The target is a winged helix-turn-helix transcriptional regulator from Pseudomonadota.

Target sequence: MKSEQALETCLCMDLRAAAHRLTQLYDEAMAASGVSVTQFSQLHKLLTMDNPNLKDLAEVTGLDRSTLGRNIRVLEKKGLVTMQVGEDARSKNIQVTAKGKTVFKEAAPHWYAVQANLKDRIGEQGRNQLNHLLGELIGAAS

Starting nanobody, numbered sequentially along the chain: QVQLVESGGGLVQVGGSLRLSCVVSGSKITNPDMGWYRQAPGKRREMVADIGFIDYINYAGSVKGRFTISRDNAKKTSYLQMNNVKPEDTGVYYCRLRIFLDYWGQGTQVTVSS

Here is the predicted structure of the unmutated complex.
Amino acid sequence: MKSEQALETCLCMDLRAAAHRLTQLYDEAMAASGVSVTQFSQLHKLLTMDNPNLKDLAEVTGLDRSTLGRNIRVLEKKGLVTMQVGEDARSKNIQVTAKGKTVFKEAAPHWYAVQANLKDRIGEQGRNQLNHLLGELIGAAS
Amino acid sequence: QVQLVESGGGLVQVGGSLRLSCVVSGSKITNPDMGWYRQAPGKRREMVADIGFIDYINYAGSVKGRFTISRDNAKKTSYLQMNNVKPEDTGVYYCRLRIFLDYWGQGTQVTVSS
């Protein structure tokens, strides 16, 4: 065995590859609903919040405001969200439209189906361990 | 910052009922996807009930038909109604909120006595 000479794979690149492949899986499952898994996740977070602006969304997503702004503009062009001037004149509140709620509701069962399939594949204990390890890695990068 | 506070734990007799509450504070969250987990001594934390997108609800098999998860968005609160409790329901009950990271409360002890 050549364990001493084997190159260790890069954790960052391994996680990105896994995330890329999982993104494709979710996107394929939700294609008929007209949203990507990223767009679905953004709609979900907006629906869980009271009159959120980009700052509020950045706090809960971990994404910078420029990235979120571009993502929200895509949702706006699709008619899934609208932006309105909030109580702070420098910020705009983001509202999910009736169309956005309908799309989210249509996509949700497909998202849950992928979640269930993946949980069956890796098991309940595997799912718990993965969550723990991801939390550790996120904490170390903070 | 997000904080979760559980309450309603305590001592309950076999066959009895108990209602746990979890209040979310420190954010604009009004319709939280919440879960309840429990940990018995010497065991790993396990899912008990989860209420997610558009009220998708899931229960552990061991509590199905006995426990009910619900939420009150106006109060930013999730509830776990525990009916017909059994000795194996004893443990520390945690609420969970998942947005970007998992947020957990400190836990509330439930002890089922015979």

Every structure and binding effect described here is computed rather than measured.

The first design mutates the nanobody's phenylalanine 100, in CDR3, to glutamine. The starting nanobody has no reliable placement on the target, so Phe100 has no assignable contacts. The mutation is predicted to be harmless, but the placement remains uncertain and the starting sequence stays the running best.

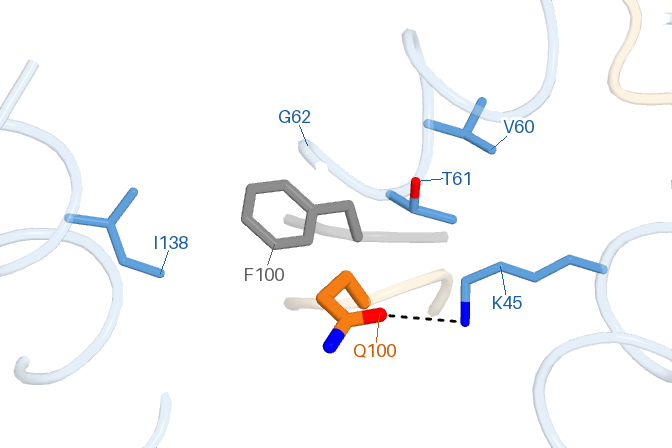
Phenylalanine 100 to glutamine near target Lys45, Val60 and Thr61, with the old side chain gray, the new one orange and target residues blue. The close-ups each come from a single predicted structure, whose polar contacts are dashed; the discussion ignores those that don't recur across predictions.

Next, lysine 28 in CDR1 changes to glutamate and tyrosine 56 in CDR2 to aspartate, neither having known partners. Predicted binding is weaker. Both mutations make the nanobody more negative, but without a trustworthy model neither can be singled out.

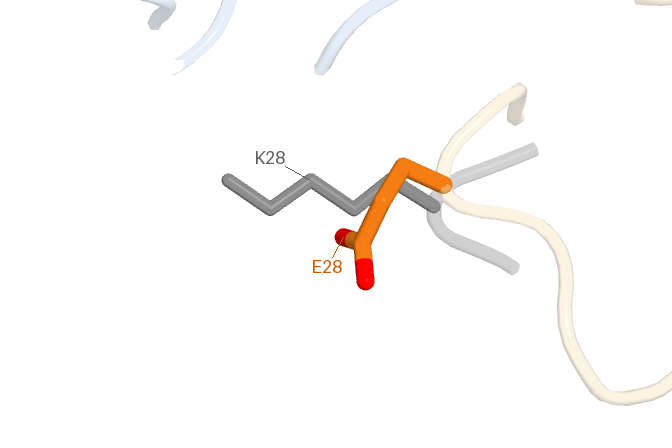
Lysine 28 to glutamate, with no target residue close enough to draw.

Isoleucine 99, a CDR3 residue with undefined contacts, becomes leucine. Predicted affinity is about the same, and exchanging these isomers leaves the binding mode unresolved.

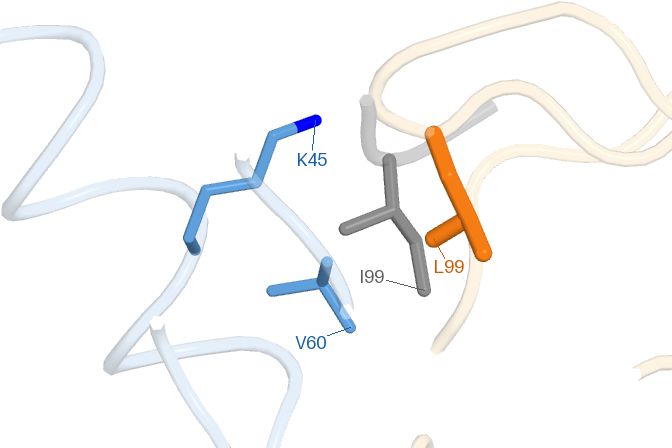
Isoleucine 99 to leucine, beside target Lys45 and Val60.

In CDR1, asparagine 31, also without established partners, is mutated to histidine. The modelled interface neither improves nor deteriorates. Both side chains can form hydrogen bonds, but the model is too uncertain to show any.

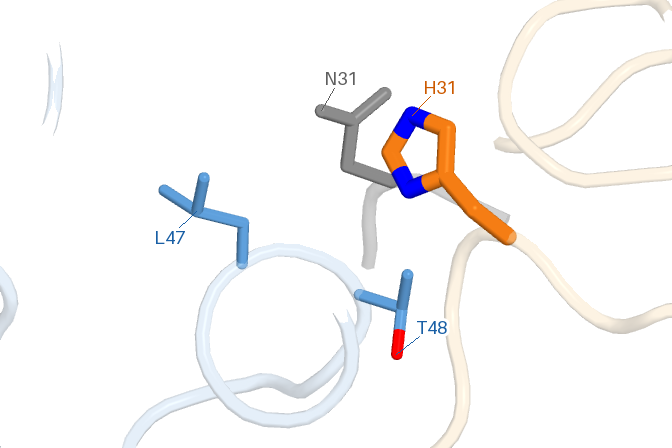
Asparagine 31 to histidine, beside target Leu47 and Thr48.

Isoleucine 29 to valine shortens another CDR1 side chain whose contacts are unknown. Predicted binding barely moves, and the nanobody still has no settled position.

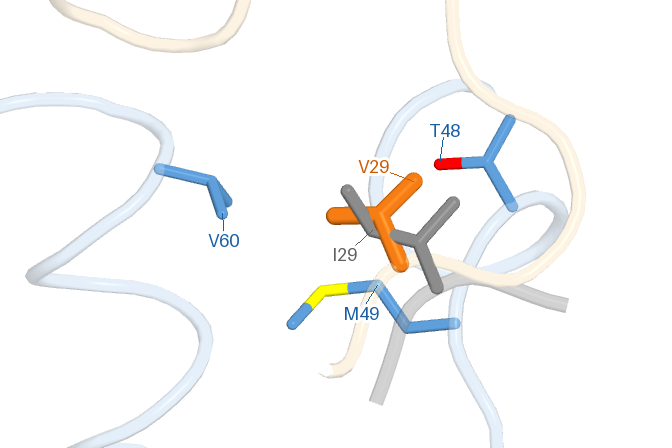
Isoleucine 29 to valine, near target Thr48, Met49 and Val60.

Glycine 52 to isoleucine and tyrosine 56 to phenylalanine together make CDR2 more hydrophobic at positions with no defined contacts. The pair is predicted to be harmless, though no dependable interface emerges.

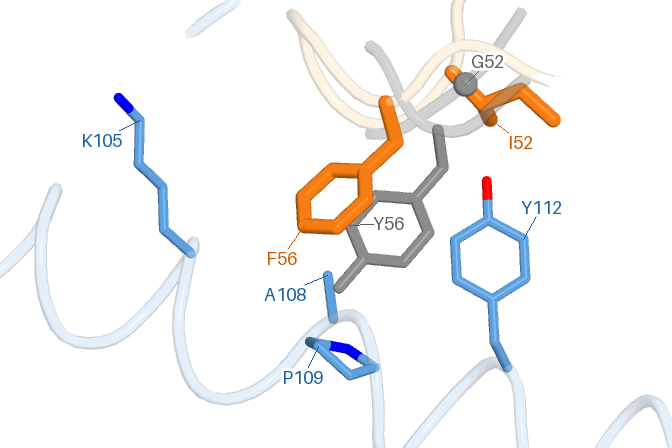
Glycine 52 to isoleucine and tyrosine 56 to phenylalanine, with target Lys105, Ala108, Pro109 and Tyr112.

The following design mutates threonine 30 to glycine and aspartate 33 to serine, both in CDR1 and without assigned partners. Predicted affinity decreases. No reliable contacts explain the loss, and the original sequence remains the running best.

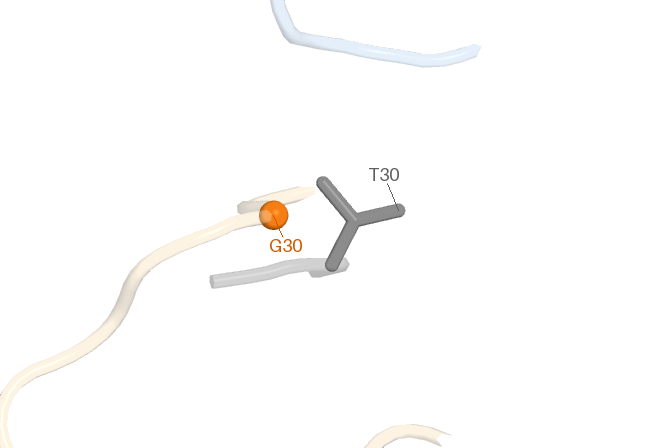
Threonine 30 to glycine, with no target residue within drawing range.

Threonine 30, its contacts still undefined, is then mutated to lysine alone. The modelled interface improves, and this design becomes the running best. The nanobody now has a credible placement, in which Lys30 forms a backbone-to-backbone hydrogen bond with target Thr48 and rests against Met49 and Asp50. Any residue here could in principle offer that backbone, so the gain may come from the larger side chain covering this target loop.

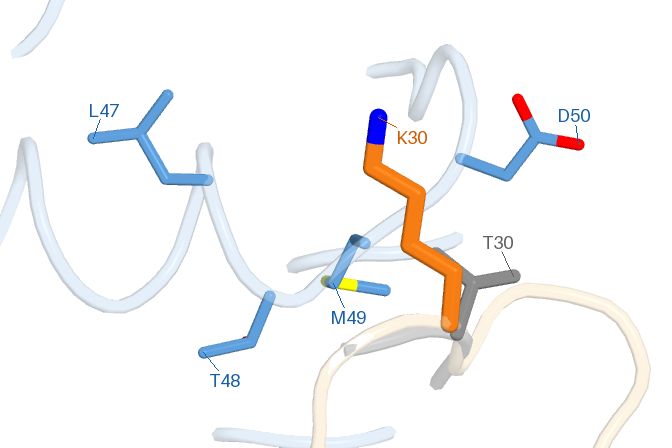
Threonine 30 to lysine, with target Leu47, Thr48, Met49 and Asp50.

In the new running best, Phe100 lies against target Lys45, Thr61 and Leu63. Mutating phenylalanine 100 to tryptophan is predicted to be harmful. The placement becomes uncertain again, perhaps because the site cannot accommodate the larger ring system.

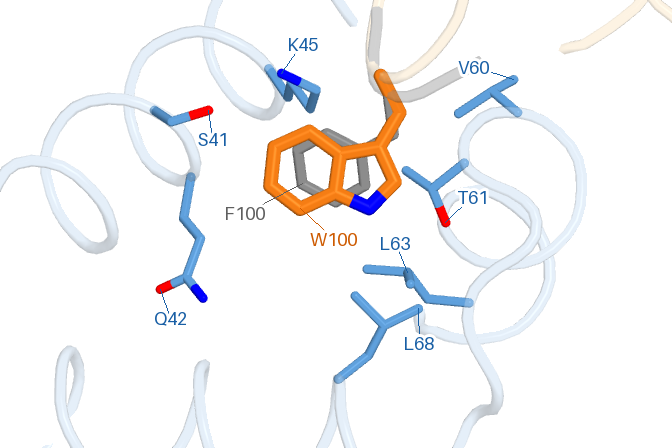
Phenylalanine 100 to tryptophan, among target Ser41, Lys45, Thr61 and Leu63.

Phenylalanine 100 to glutamine returns, now with tyrosine 103 to asparagine. Besides the contacts of Phe100, this puts in play a hydrogen bond from Tyr103 to the backbone of target Val60. Predicted affinity is essentially unchanged, and the pair is not kept. Gln100 touches Val60, Asn103 has no lasting contact, and the nanobody's Arg96 comes near the like-charged target Arg127. Neither aromatic ring appears essential.

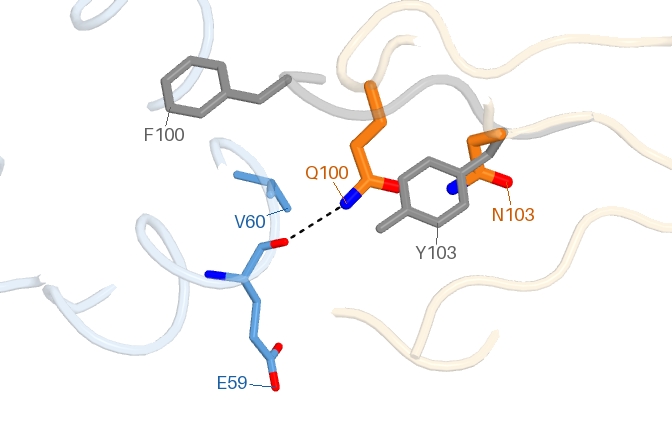
Phenylalanine 100 to glutamine and tyrosine 103 to asparagine, near target Glu59 and Val60.

Isoleucine 54 in CDR2, which contacts target Ala108 and Tyr112, becomes tyrosine. Predicted binding is stronger, and Tyr54 joins Lys30 in the running best. The new side chain keeps Ala108 and exchanges Tyr112 for Phe104 and Lys105. A broad ring probably suits this helix face, where it can cover both a phenyl group and the hydrocarbon stem of a lysine.

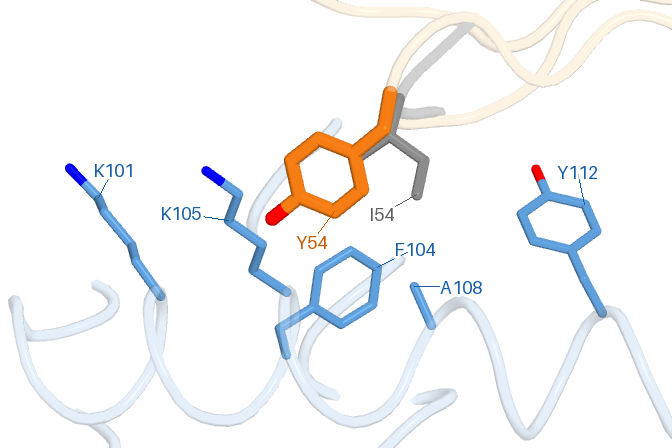
Isoleucine 54 to tyrosine, with target Phe104, Lys105, Ala108 and Tyr112.

The next design mutates that tyrosine 54 to aspartate, along with tyrosine 56, which leans on target Tyr112, to phenylalanine. Predicted affinity decreases sharply, and no reliable placement survives. A short, charged side chain is a plausible misfit on a patch that accepts isoleucine and tyrosine. However, the mutations are not separated, and Phe56 was previously tolerated only in a design with no defined interface.

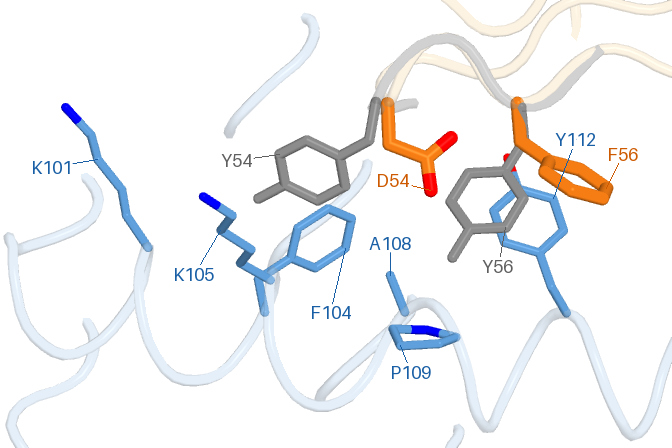
Tyrosine 54 to aspartate and tyrosine 56 to phenylalanine, near target Phe104, Lys105, Ala108 and Tyr112.

Asparagine 31 is mutated to proline. In the running best, its side chain hydrogen-bonds to the backbone of target Leu47, and its own backbone pairs with that of Thr48. Predicted binding is far weaker, and the model loses its defined placement. Proline has neither a polar side chain nor a backbone amide hydrogen, so it probably cannot maintain this arrangement.

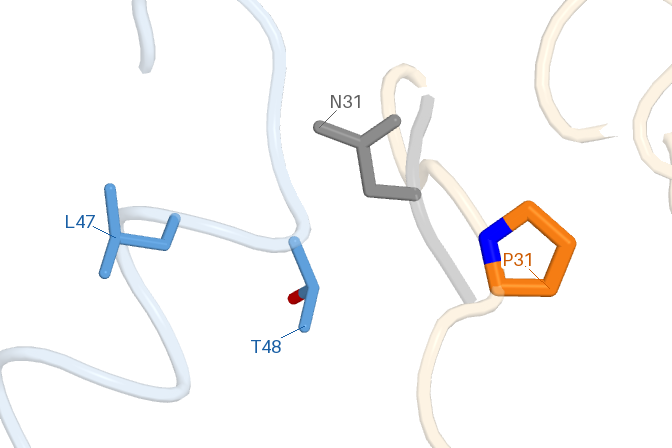
Asparagine 31 to proline, beside target Leu47 and Thr48.

Glycine 52, which only grazes target Tyr112, changes to asparagine. The modelled interface deteriorates severely. Asn52 finds no steady partner, and the nanobody shifts. Its Ile29 gains contact with target Met49 and Val60, and its Lys30 with Thr48, but Asn31 loses its hydrogen bonds and Asp33 loses its bond to target His44. This binding mode may need glycine's small size or flexibility; the earlier isoleucine was tolerated when there was no settled mode to disturb.

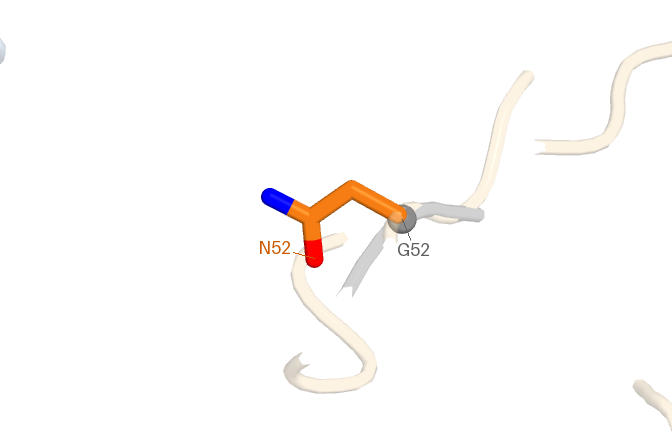
Glycine 52 to asparagine, with no target residue near enough to show.

Lysine 28 to arginine alters a residue that forms a salt bridge with target Asp56, pairs backbones with Asp50 and hydrogen-bonds to the backbone of Asn51. The mutation is predicted to be harmless and is not carried forward. Arg28 preserves these interactions and adds a side-chain bond to the Asp50 backbone, while the nanobody's Phe53 trades target Phe40, Ala108 and Trp111 for Leu47. Either positive side chain seems to suit this acidic site.

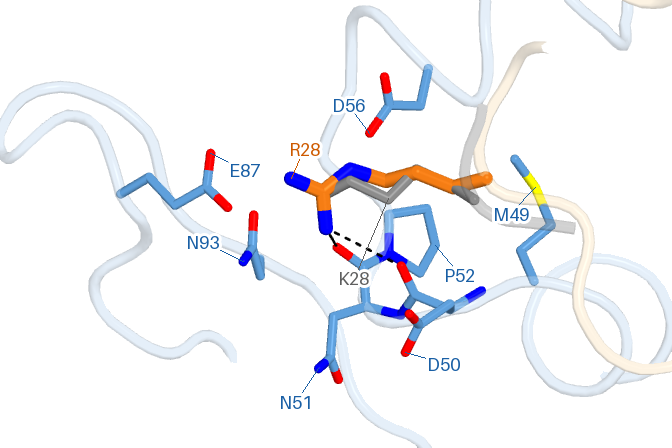
Lysine 28 to arginine, with target Asp50, Asn51 and Asp56.

Asparagine 31, with its bonds to target Leu47 and Thr48, is next mutated to valine. Predicted affinity decreases steeply. Val31 holds no stable contact, the nanobody moves, and its Phe53 leaves target Phe40, Ala108 and Trp111. Unlike proline, valine keeps the backbone amide hydrogen, which suggests that the polar side chain itself matters. The neutral histidine result is compatible with this, although it came from an uncertain model.

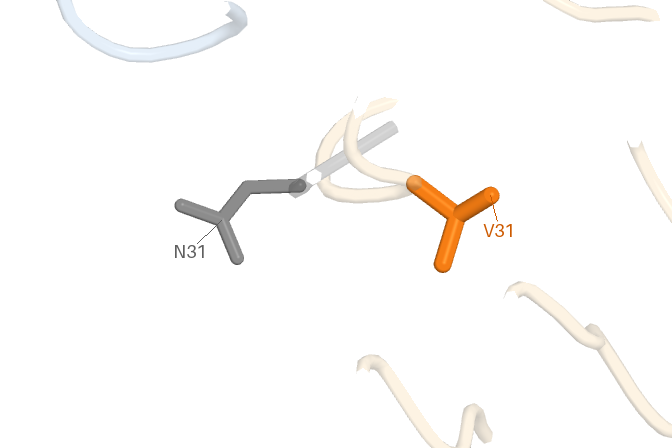
Asparagine 31 to valine, with no target residue close enough to draw.

Lysine 30, bonded to the backbone of target Thr48 and resting on Met49 and Asp50, becomes isoleucine. Predicted binding stays level, so the running best keeps its lysine. Ile30 makes the same contacts, and the backbone of framework Met47 gains a hydrogen bond to target Asn128. The advantage over threonine therefore seems to lie in nonpolar bulk more than in positive charge.

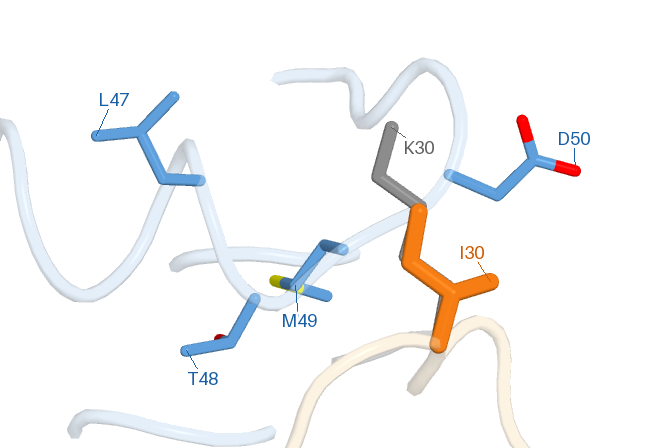
Lysine 30 to isoleucine, with target Thr48, Met49 and Asp50.

In CDR3, isoleucine 99 changes to leucine and phenylalanine 100 to aspartate. Ile99 touches target Lys45 and Val60, and Phe100 touches Lys45, Thr61 and Leu63. The pair is predicted to be helpful and enters the running best. Leu99 sits against Thr48 and Val60, while Asp100 retains contact with Thr61 and forms a salt bridge with Lys45. The nanobody's Leu101 gains a backbone pairing with target Val60, and its Met47 bonds to Asn128. The salt bridge is a plausible cause, but Asp100 is never tested alone, and Leu99 only in the unresolved starting complex.

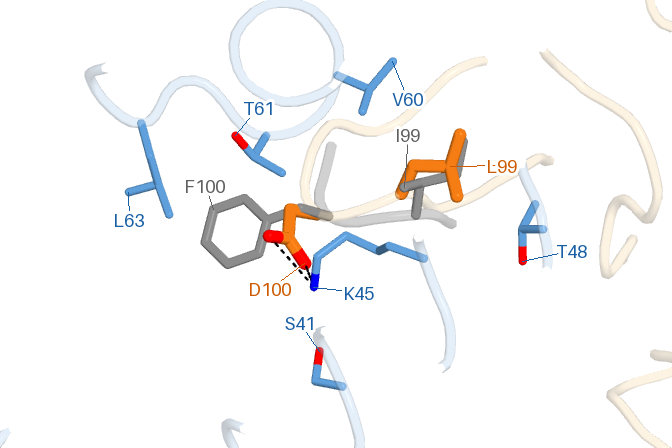
Isoleucine 99 to leucine and phenylalanine 100 to aspartate, with target Lys45, Thr48, Val60 and Thr61.

This last design is the best overall, carrying Lys30, Tyr54, Leu99 and Asp100. Its predicted binding is far stronger than that of the starting nanobody, although its interface is modelled with only moderate confidence.

Final sequence: QVQLVESGGGLVQVGGSLRLSCVVSGSKIKNPDMGWYRQAPGKRREMVADIGFYDYINYAGSVKGRFTISRDNAKKTSYLQMNNVKPEDTGVYYCRLRLDLDYWGQGTQVTVSS

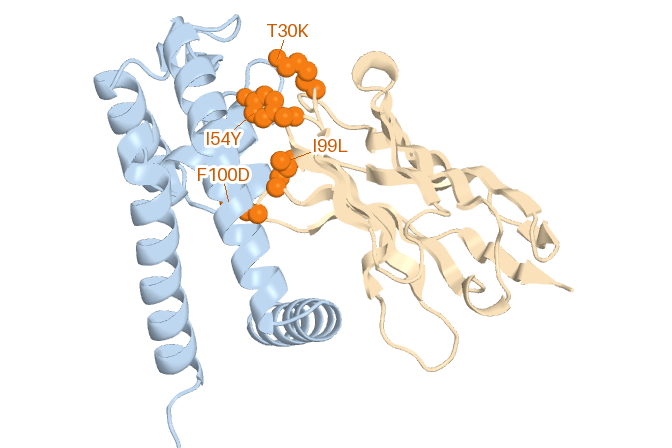
The final complex, with the target pale blue, the nanobody pale orange and the side chains that differ from the start as orange spheres.

Against this target, the predictions favor a CDR1 that hydrogen-bonds to the backbone from Leu47 to Asn51. That means lysine or arginine at nanobody position 28, facing target Asp56; a substantial side chain such as lysine or isoleucine at 30; and asparagine at 31. Asp33 adds a bond to target His44.

In CDR2, they favor glycine at 52 and aromatic residues over the target's hydrophobic helical surface. Phe53 lies among Phe40, His44, Phe104, Ala108, Trp111 and Tyr112, although it is never mutated, while Tyr54 covers Phe104, Lys105 and Ala108, and Tyr56 meets Tyr112. In CDR3, they favor leucine at 99 together with aspartate at 100, opposite target Val60 and Lys45, with Leu101 pairing to the Val60 backbone. Untested framework contacts extend to target Glu124, Asn128 and His132.

The predictions disfavor proline or valine at 31, asparagine at 52 and tryptophan at 100. They also disfavor Glu28 with Asp56, Gly30 with Ser33, and Asp54 with Phe56 in the nanobody, each tested only as a pair.